Researcher: The target is the sulfur carrier subunit of molybdopterin synthase, which helps make the molybdenum cofactor. The binder is a nanobody.

Target sequence: MLWATKKRVGLFAHNSALVVVLYFAKSAELAGVRTETISVPQQITSLQLWEEIVKRHSRLAAIQDQVVFAVRQEYVLLGDQLVVLNPGDEVAVIPPISGG

Starting nanobody: EVQLVESGGRLVRTGGSLRLSCAASGFTDGILLSGWFRQAPGKEREVVAAIDATTGETTHASFVKGRFTISRDNAKNTVYLQMNSLKPEDTAVYYCAAKVLVDAELLRLSTYWGQGTQVTVSS

Structure prediction before any mutation:
Amino acid sequence: MLWATKKRVGLFAHNSALVVVLYFAKSAELAGVRTETISVPQQITSLQLWEEIVKRHSRLAAIQDQVVFAVRQEYVLLGDQLVVLNPGDEVAVIPPISGG
Amino acid sequence: EVQLVESGGRLVRTGGSLRLSCAASGFTDGILLSGWFRQAPGKEREVVAAIDATTGETTHASFVKGRFTISRDNAKNTVYLQMNSLKPEDTAVYYCAAKVLVDAELLRLSTYWGQGTQVTVSS
Repeated sequence: MLWATKKRVGLFAHNSALVVVLYFAKSAELAGVRTETISVPQQITSLQLWEEIVKRHSRLAAIQDQVVFAVRQEYVLLGDQLVVLNPGDEVAVIPPISGG
Repeated sequence: EVQLVESGGRLVRTGGSLRLSCAASGFTDGILLSGWFRQAPGKEREVVAAIDATTGETTHASFVKGRFTISRDNAKNTVYLQMNSLKPEDTAVYYCAAKVLVDAELLRLSTYWGQGTQVTVSS
């Protein structure tokens, strides 16, 4: 499998970006804040981004199976796809349907 | 509303140093994130450095690696860019920017820009 070798070589030059995270409803309750700024790699998987957020707010792990990101107002599911984050980008943590 | 005014850009020799300042006024309590960007002729505007207005956490672009340092003085509402070991390729207009929470009830954010300050690095 040539893919694993290429992944390790390709990551060494990426910059970090300070992005603004927005929490709503249940995700704000679990995070304890409505907004914050975090530093993350500019190229990161959506699941890795989630892991960075949970490191800061461990109670958010409770909604991992139901949460969706909105990055620059476009929905992004948690998974292995790369997301490109620019400085000052807005990342919304969209919680599960609140009727439950 | 936030107004940003850059200053300090000038002509310097290769290897020289320069400090840029960005004075913020107006609704400065809403600033979440400040940063420096630059734009050289014929290139897209690119981030140089950013600083979290609350925690002071910073990031720097890899192309400035250890040569530039962003910092802030909260009492003066001023963000700085200390530039050392300047190279001709650092020649650009440098812009200050701030991401501001303009409406806390609606979680509305806005980005404000300064007018830019010219830095020219001669051979």

Where is the site?

Modeller: It covers target strand residues including L18, V20, L22, T35, T37 and E90, and loop residues such as F24, R34, P87 and G88. Numbering is sequential along each chain, with no antibody scheme. Every structure here, and every gain, loss or tie, is computed rather than measured.

Researcher: In CDR3, binder K99 forms a salt bridge with target E90 and hydrogen-bonds to the backbone of target G88. Would K99S make the binder better?

Modeller: Probably not; it looks far worse, and no reliable pose emerges. Serine is short and uncharged, so it presumably cannot replace either interaction.

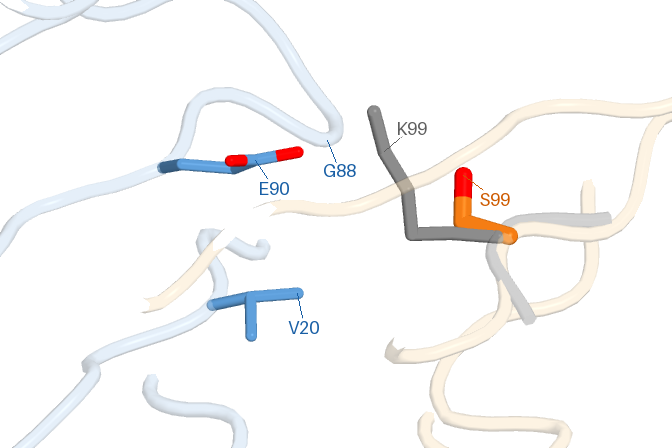
K99S is laid onto the earlier pose near target V20, G88 and E90, with the old side chain gray, the new one orange and target residues blue. Only one of the repeated predictions is pictured each time, with dashes for its possible hydrogen bonds; the text follows the consensus of the predictions, so the two can differ.

Researcher: Binder E105, also in CDR3, makes a backbone hydrogen bond to target R34. Does E105D compromise binding?

Modeller: No, it is predicted to match the starting design. The bond persists, plausibly because shortening the side chain leaves the backbone available.

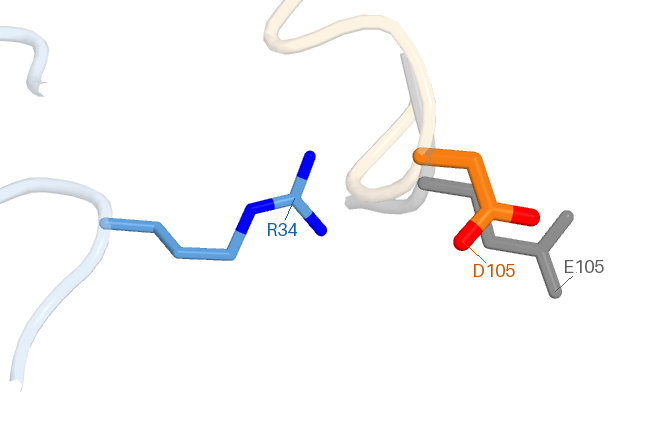
E105D is shown beside target R34, with the old binder laid onto the new pose.

Researcher: CDR3's L107 rests against target F24, R34 and T35. Does L107W do anything to binding?

Modeller: Yes, it weakens predicted binding greatly, leaving no convincing pose. The indole is probably too bulky for this spot.

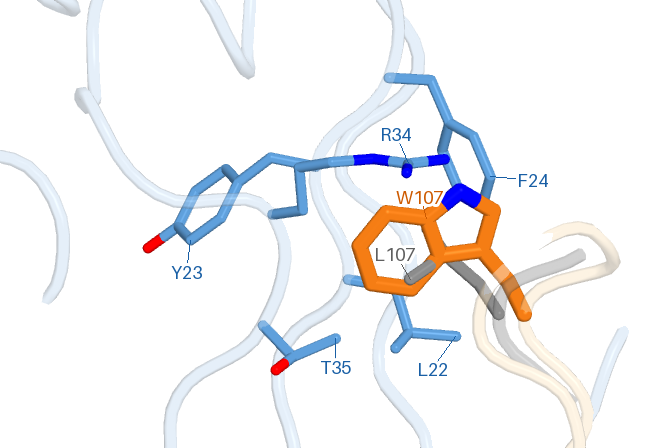
L107W is overlaid on the earlier pose near target F24, R34 and T35.

Researcher: In CDR2, D52 lies against target T37. What verdict would you give D52T?

Modeller: Unfavourable; predicted binding falls sharply, and the nanobody cannot be placed with confidence. Threonine removes a charge and adds a branch near the backbone, and this candidate alone cannot separate those effects.

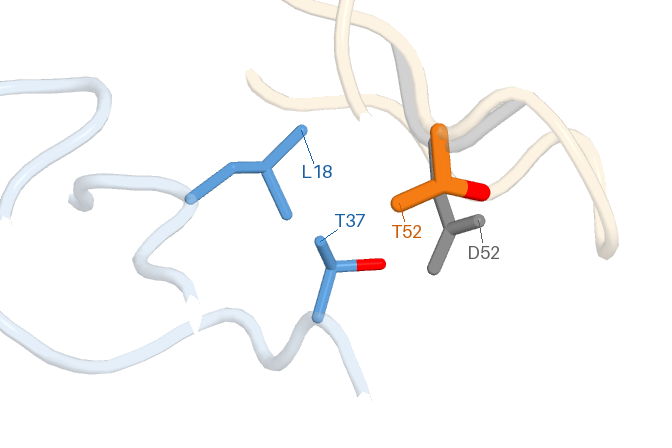
D52T is shown with target L18 and T37.

Researcher: Back at binder E105, with its backbone bond to target R34, would E105R make the binder better?

Modeller: Probably not; it looks unchanged. The bond survives even a charge reversal, suggesting that this side chain matters little.

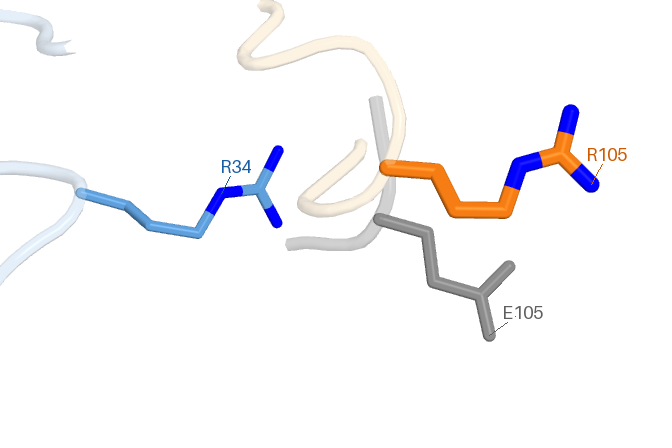
E105R appears beside target R34.

Researcher: CDR2's I51 only grazes target L18. Does I51Y compromise binding?

Modeller: Yes, the prediction is worse, with no dependable pose. So slight a contact doesn't explain that, though the large ring might disturb CDR2 itself.

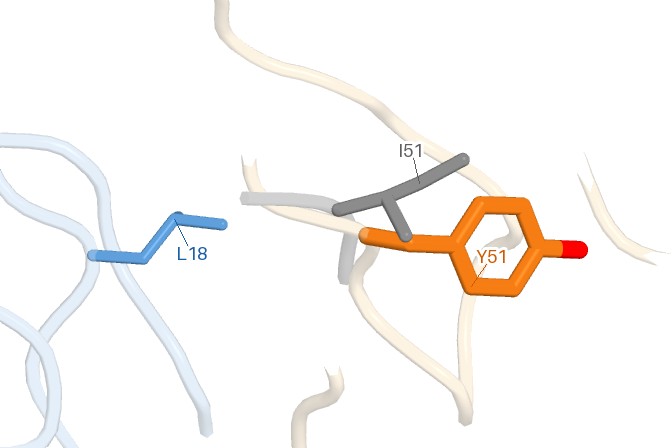
I51Y is shown near target L18.

Researcher: In CDR3, A104 also bonds to target R34 through its backbone. Does A104P do anything to binding?

Modeller: Not really, it is predicted to be neutral. The hydrogen bond remains, so the loop apparently accommodates proline's rigid ring.

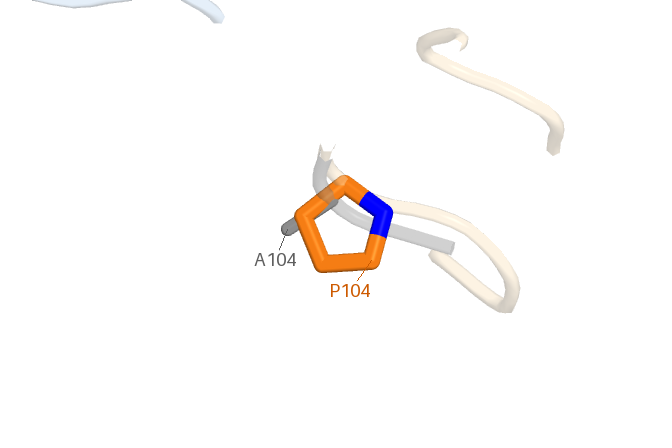
A104P is shown with the old binder laid onto the new pose and no target residue close enough to draw.

Researcher: CDR2's A50 touches target L18. What is your verdict on A50G?

Modeller: Neutral; predicted binding is flat. Glycine hardly reaches L18, while binder L109 gains contact with target L22. The methyl group seems dispensable, or its loss is offset.

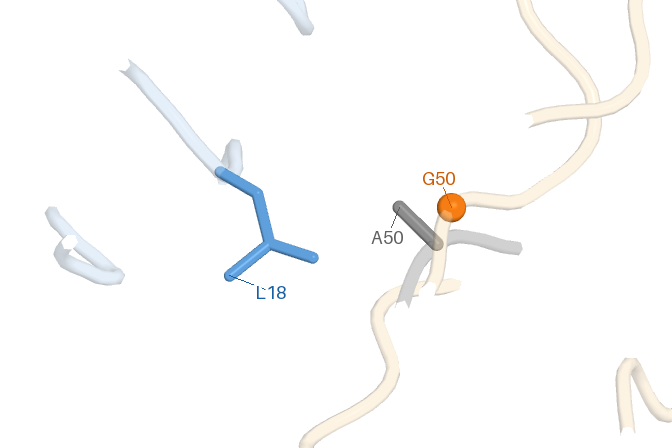
A50G appears with target L18.

Researcher: Returning to binder A104 and its backbone bond to target R34, would A104V be an improvement?

Modeller: Probably not; it looks about the same. Valine only brushes R34, and binder L107 picks up target L22, so that bond may not be essential. The starting sequence remains the best design so far.

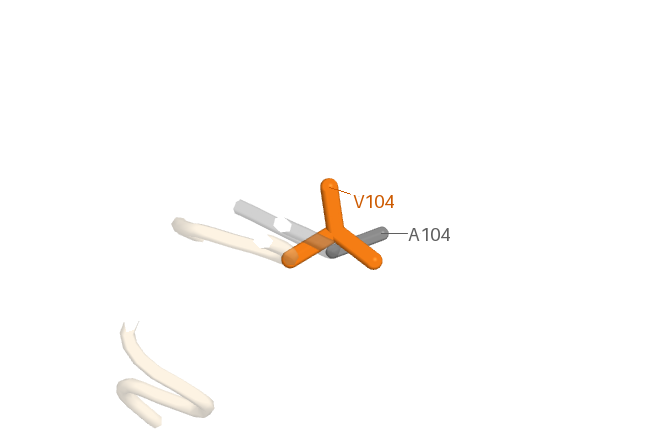
A104V is shown with no target residue near enough to draw.

Researcher: CDR3's T111 has no consistent contact with the target. Does T111V compromise binding?

Modeller: No, it is a predicted improvement and is carried forward. Valine replaces a hydroxyl with a methyl and meets target W3, which may favour the more hydrophobic side chain. Other changes could contribute: binder V47 gains target F12, and binder T59 hydrogen-bonds to the backbone of target S16, although binder L109 loses target V20.

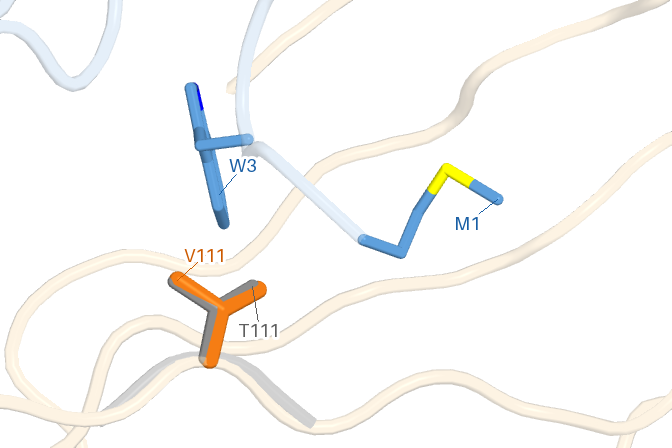
T111V is shown near target M1 and W3, with the old binder laid onto the new pose.

Researcher: In that design, binder D52 still lies against target T37. Does D52S do anything to binding?

Modeller: Yes, it strengthens predicted binding, making T111V+D52S the best design so far. Serine keeps the contact and adds a hydrogen bond to T37. Binder L33 also reaches T37, while binder E57 loses a hydrogen bond to target S39. Threonine offers a hydroxyl too but fares badly in the starting design, so being small and unbranched probably matters.

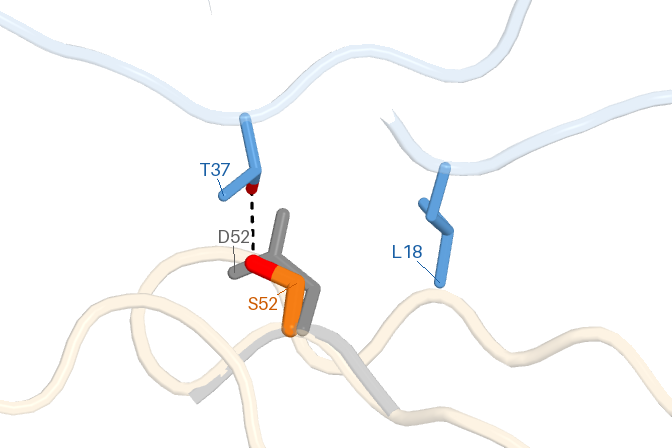
D52S is shown with target L18 and T37.

Researcher: In CDR1, L33 now sits against target W3, L18 and T37. What verdict would you give L33F?

Modeller: Unfavourable; expected binding drops steeply, and no trustworthy pose is found. Phenylalanine is hydrophobic too, but its broad ring may not fit.

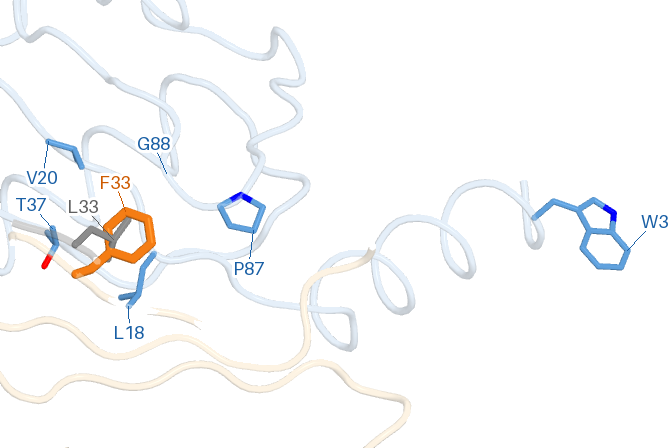
L33F appears among target W3, L18, V20 and T37.

Researcher: Binder L107 currently contacts target F24 and R34. Would L107D make the binder better?

Modeller: Probably not; it looks worse. Aspartate forms a salt bridge with R34 but gives up F24, and binder T59 loses its bond to target S16. The charge pair apparently cannot repay the lost hydrophobic packing.

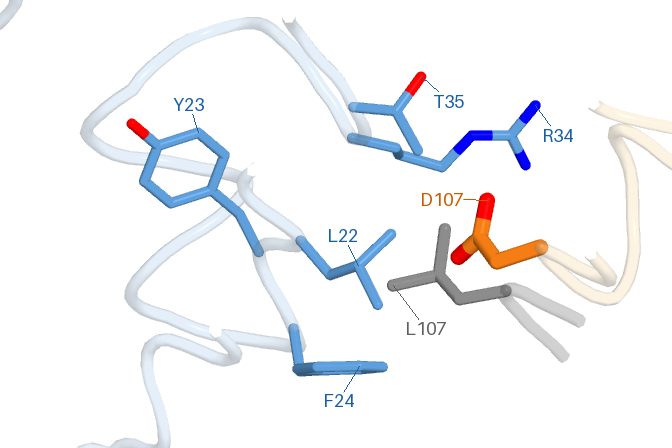
L107D is shown near target F24, R34 and T35.

Researcher: Consider binder L33 again, against target W3, L18 and T37. Does L33H compromise binding relative to the best design so far?

Modeller: Yes, the predicted loss is large, and the pose is uncertain. Histidine brings a polar ring to a largely hydrophobic patch. Taken with phenylalanine, it suggests rings fit poorly here.

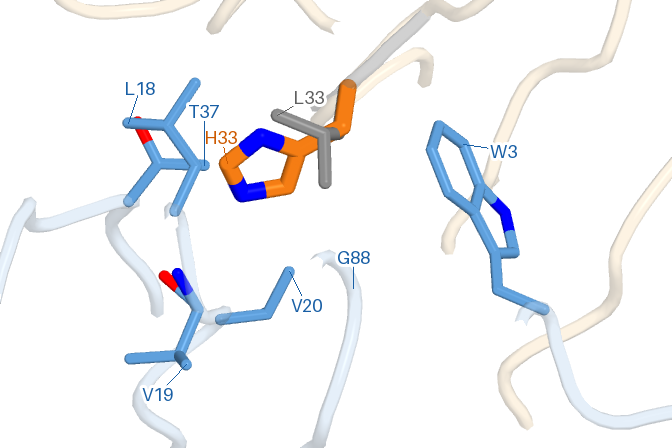
L33H is overlaid on the earlier pose near target W3, L18, V20 and T37.

Researcher: Starting from that same leucine and its contacts, does L33I do anything to binding?

Modeller: Yes, it strengthens modelled binding, and the mutation is kept. The pose shifts: isoleucine leaves target W3 and lies across target L18, V19, V20 and T37. Binder L32 gains target V20 and binder S52 gains target L18, though binder T59 loses its bond to target S16. Branching nearer the backbone may let the side chain fit this strand more closely.

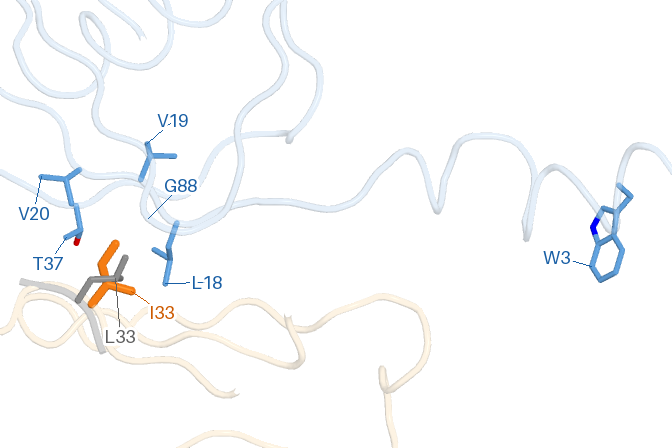
L33I is shown among target W3, L18, V19, V20 and T37.

Researcher: After that shift, binder V111 has no lasting target contact. What is your verdict on V111D?

Modeller: Unfavourable; predicted binding goes down. Aspartate touches target W3, so contact alone is evidently not enough. A charge beside that ring may be costly. Binder K99 also trades packing against target E90 for target G88, which could contribute.

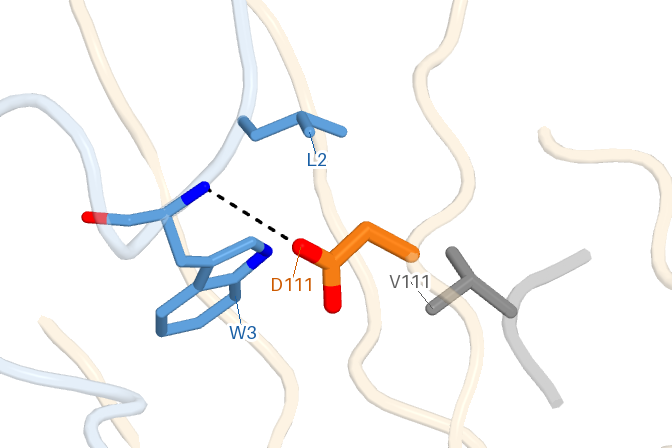
V111D appears beside target L2 and W3.

Researcher: CDR3's L109 nestles against target V20, L22 and E90. Would L109H make the binder better?

Modeller: Probably not; it looks far worse, with no credible pose. A polar ring is likely a poor partner for the aliphatic side chains of V20 and L22.

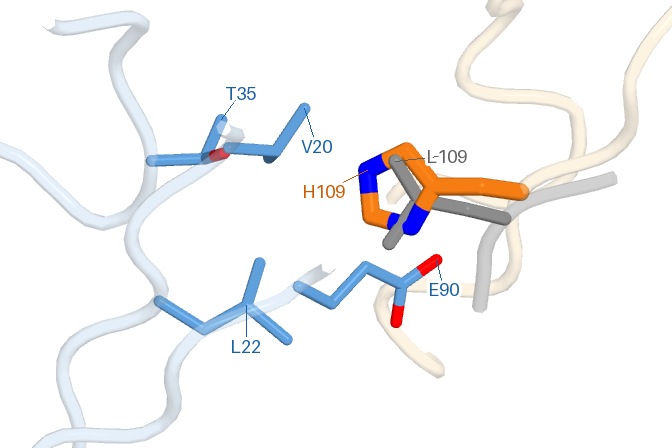
L109H is shown with target V20, L22, T35 and E90.

Researcher: Binder K99 still pairs with target E90 and bonds to the backbone of target G88. Does K99E compromise binding?

Modeller: Yes, severely in the prediction, which offers no reliable placement. Glutamate would probably repel E90 and cannot donate lysine's hydrogen bond. Since serine also fares badly, losing lysine's interactions may be damaging enough.

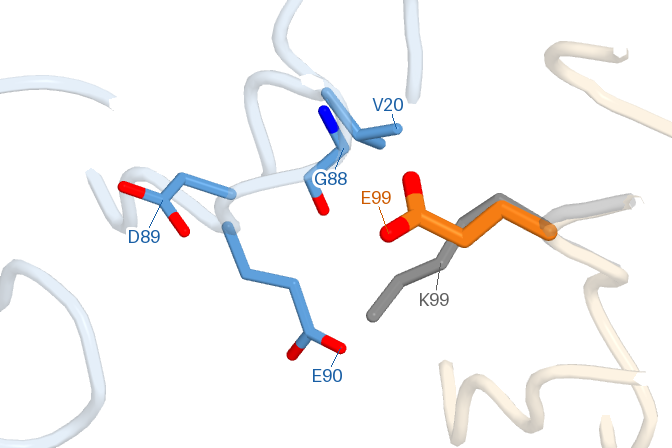
K99E is laid onto the earlier pose near target G88, D89 and E90.

Researcher: Binder L107 still leans on target F24 and R34. Does L107I do anything to binding?

Modeller: Yes, it weakens predicted binding. Isoleucine keeps both partners and adds target L22, but binder L109 loses target V20. The altered branching may disturb its neighbour's packing.

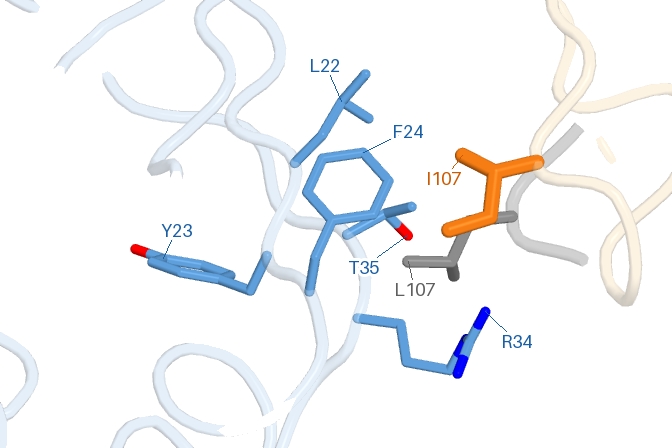
L107I is shown near target L22, F24 and R34.

Researcher: Which design is best overall?

Modeller: L33I+D52S+T111V. It is predicted to be far better than the start, with moderate confidence in its interface.

Its sequence: EVQLVESGGRLVRTGGSLRLSCAASGFTDGILISGWFRQAPGKEREVVAAISATTGETTHASFVKGRFTISRDNAKNTVYLQMNSLKPEDTAVYYCAAKVLVDAELLRLSVYWGQGTQVTVSS

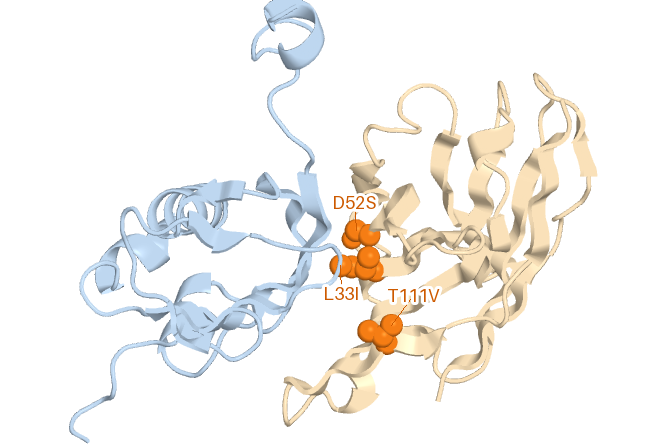
The whole final complex shows the target in pale blue and the binder in pale orange, with side chains that differ from the start as orange spheres.

Researcher: What does this target want from a binder?

Modeller: The predictions favour aliphatic side chains of particular shapes. They prefer isoleucine at binder position 33, over target L18, V19 and V20; leucine at 107, against target F24 and R34; and leucine at 109, against target V20 and L22.

Beside this packing they favour lysine at binder position 99, reaching target E90 and G88, and a small serine at 52, hydrogen-bonding to target T37. Valine does better than threonine or aspartate at binder position 111, although its final contacts don't explain why. Binder positions 50, 104 and 105 tolerate the mutations tried, without gain.

On the binder, the predictions argue against aromatic rings at 33, 51, 107 and 109, aspartate at 107 or 111, and replacing K99. Even a branch near the backbone needs care: it appears to suit position 33, but not 52 or 107.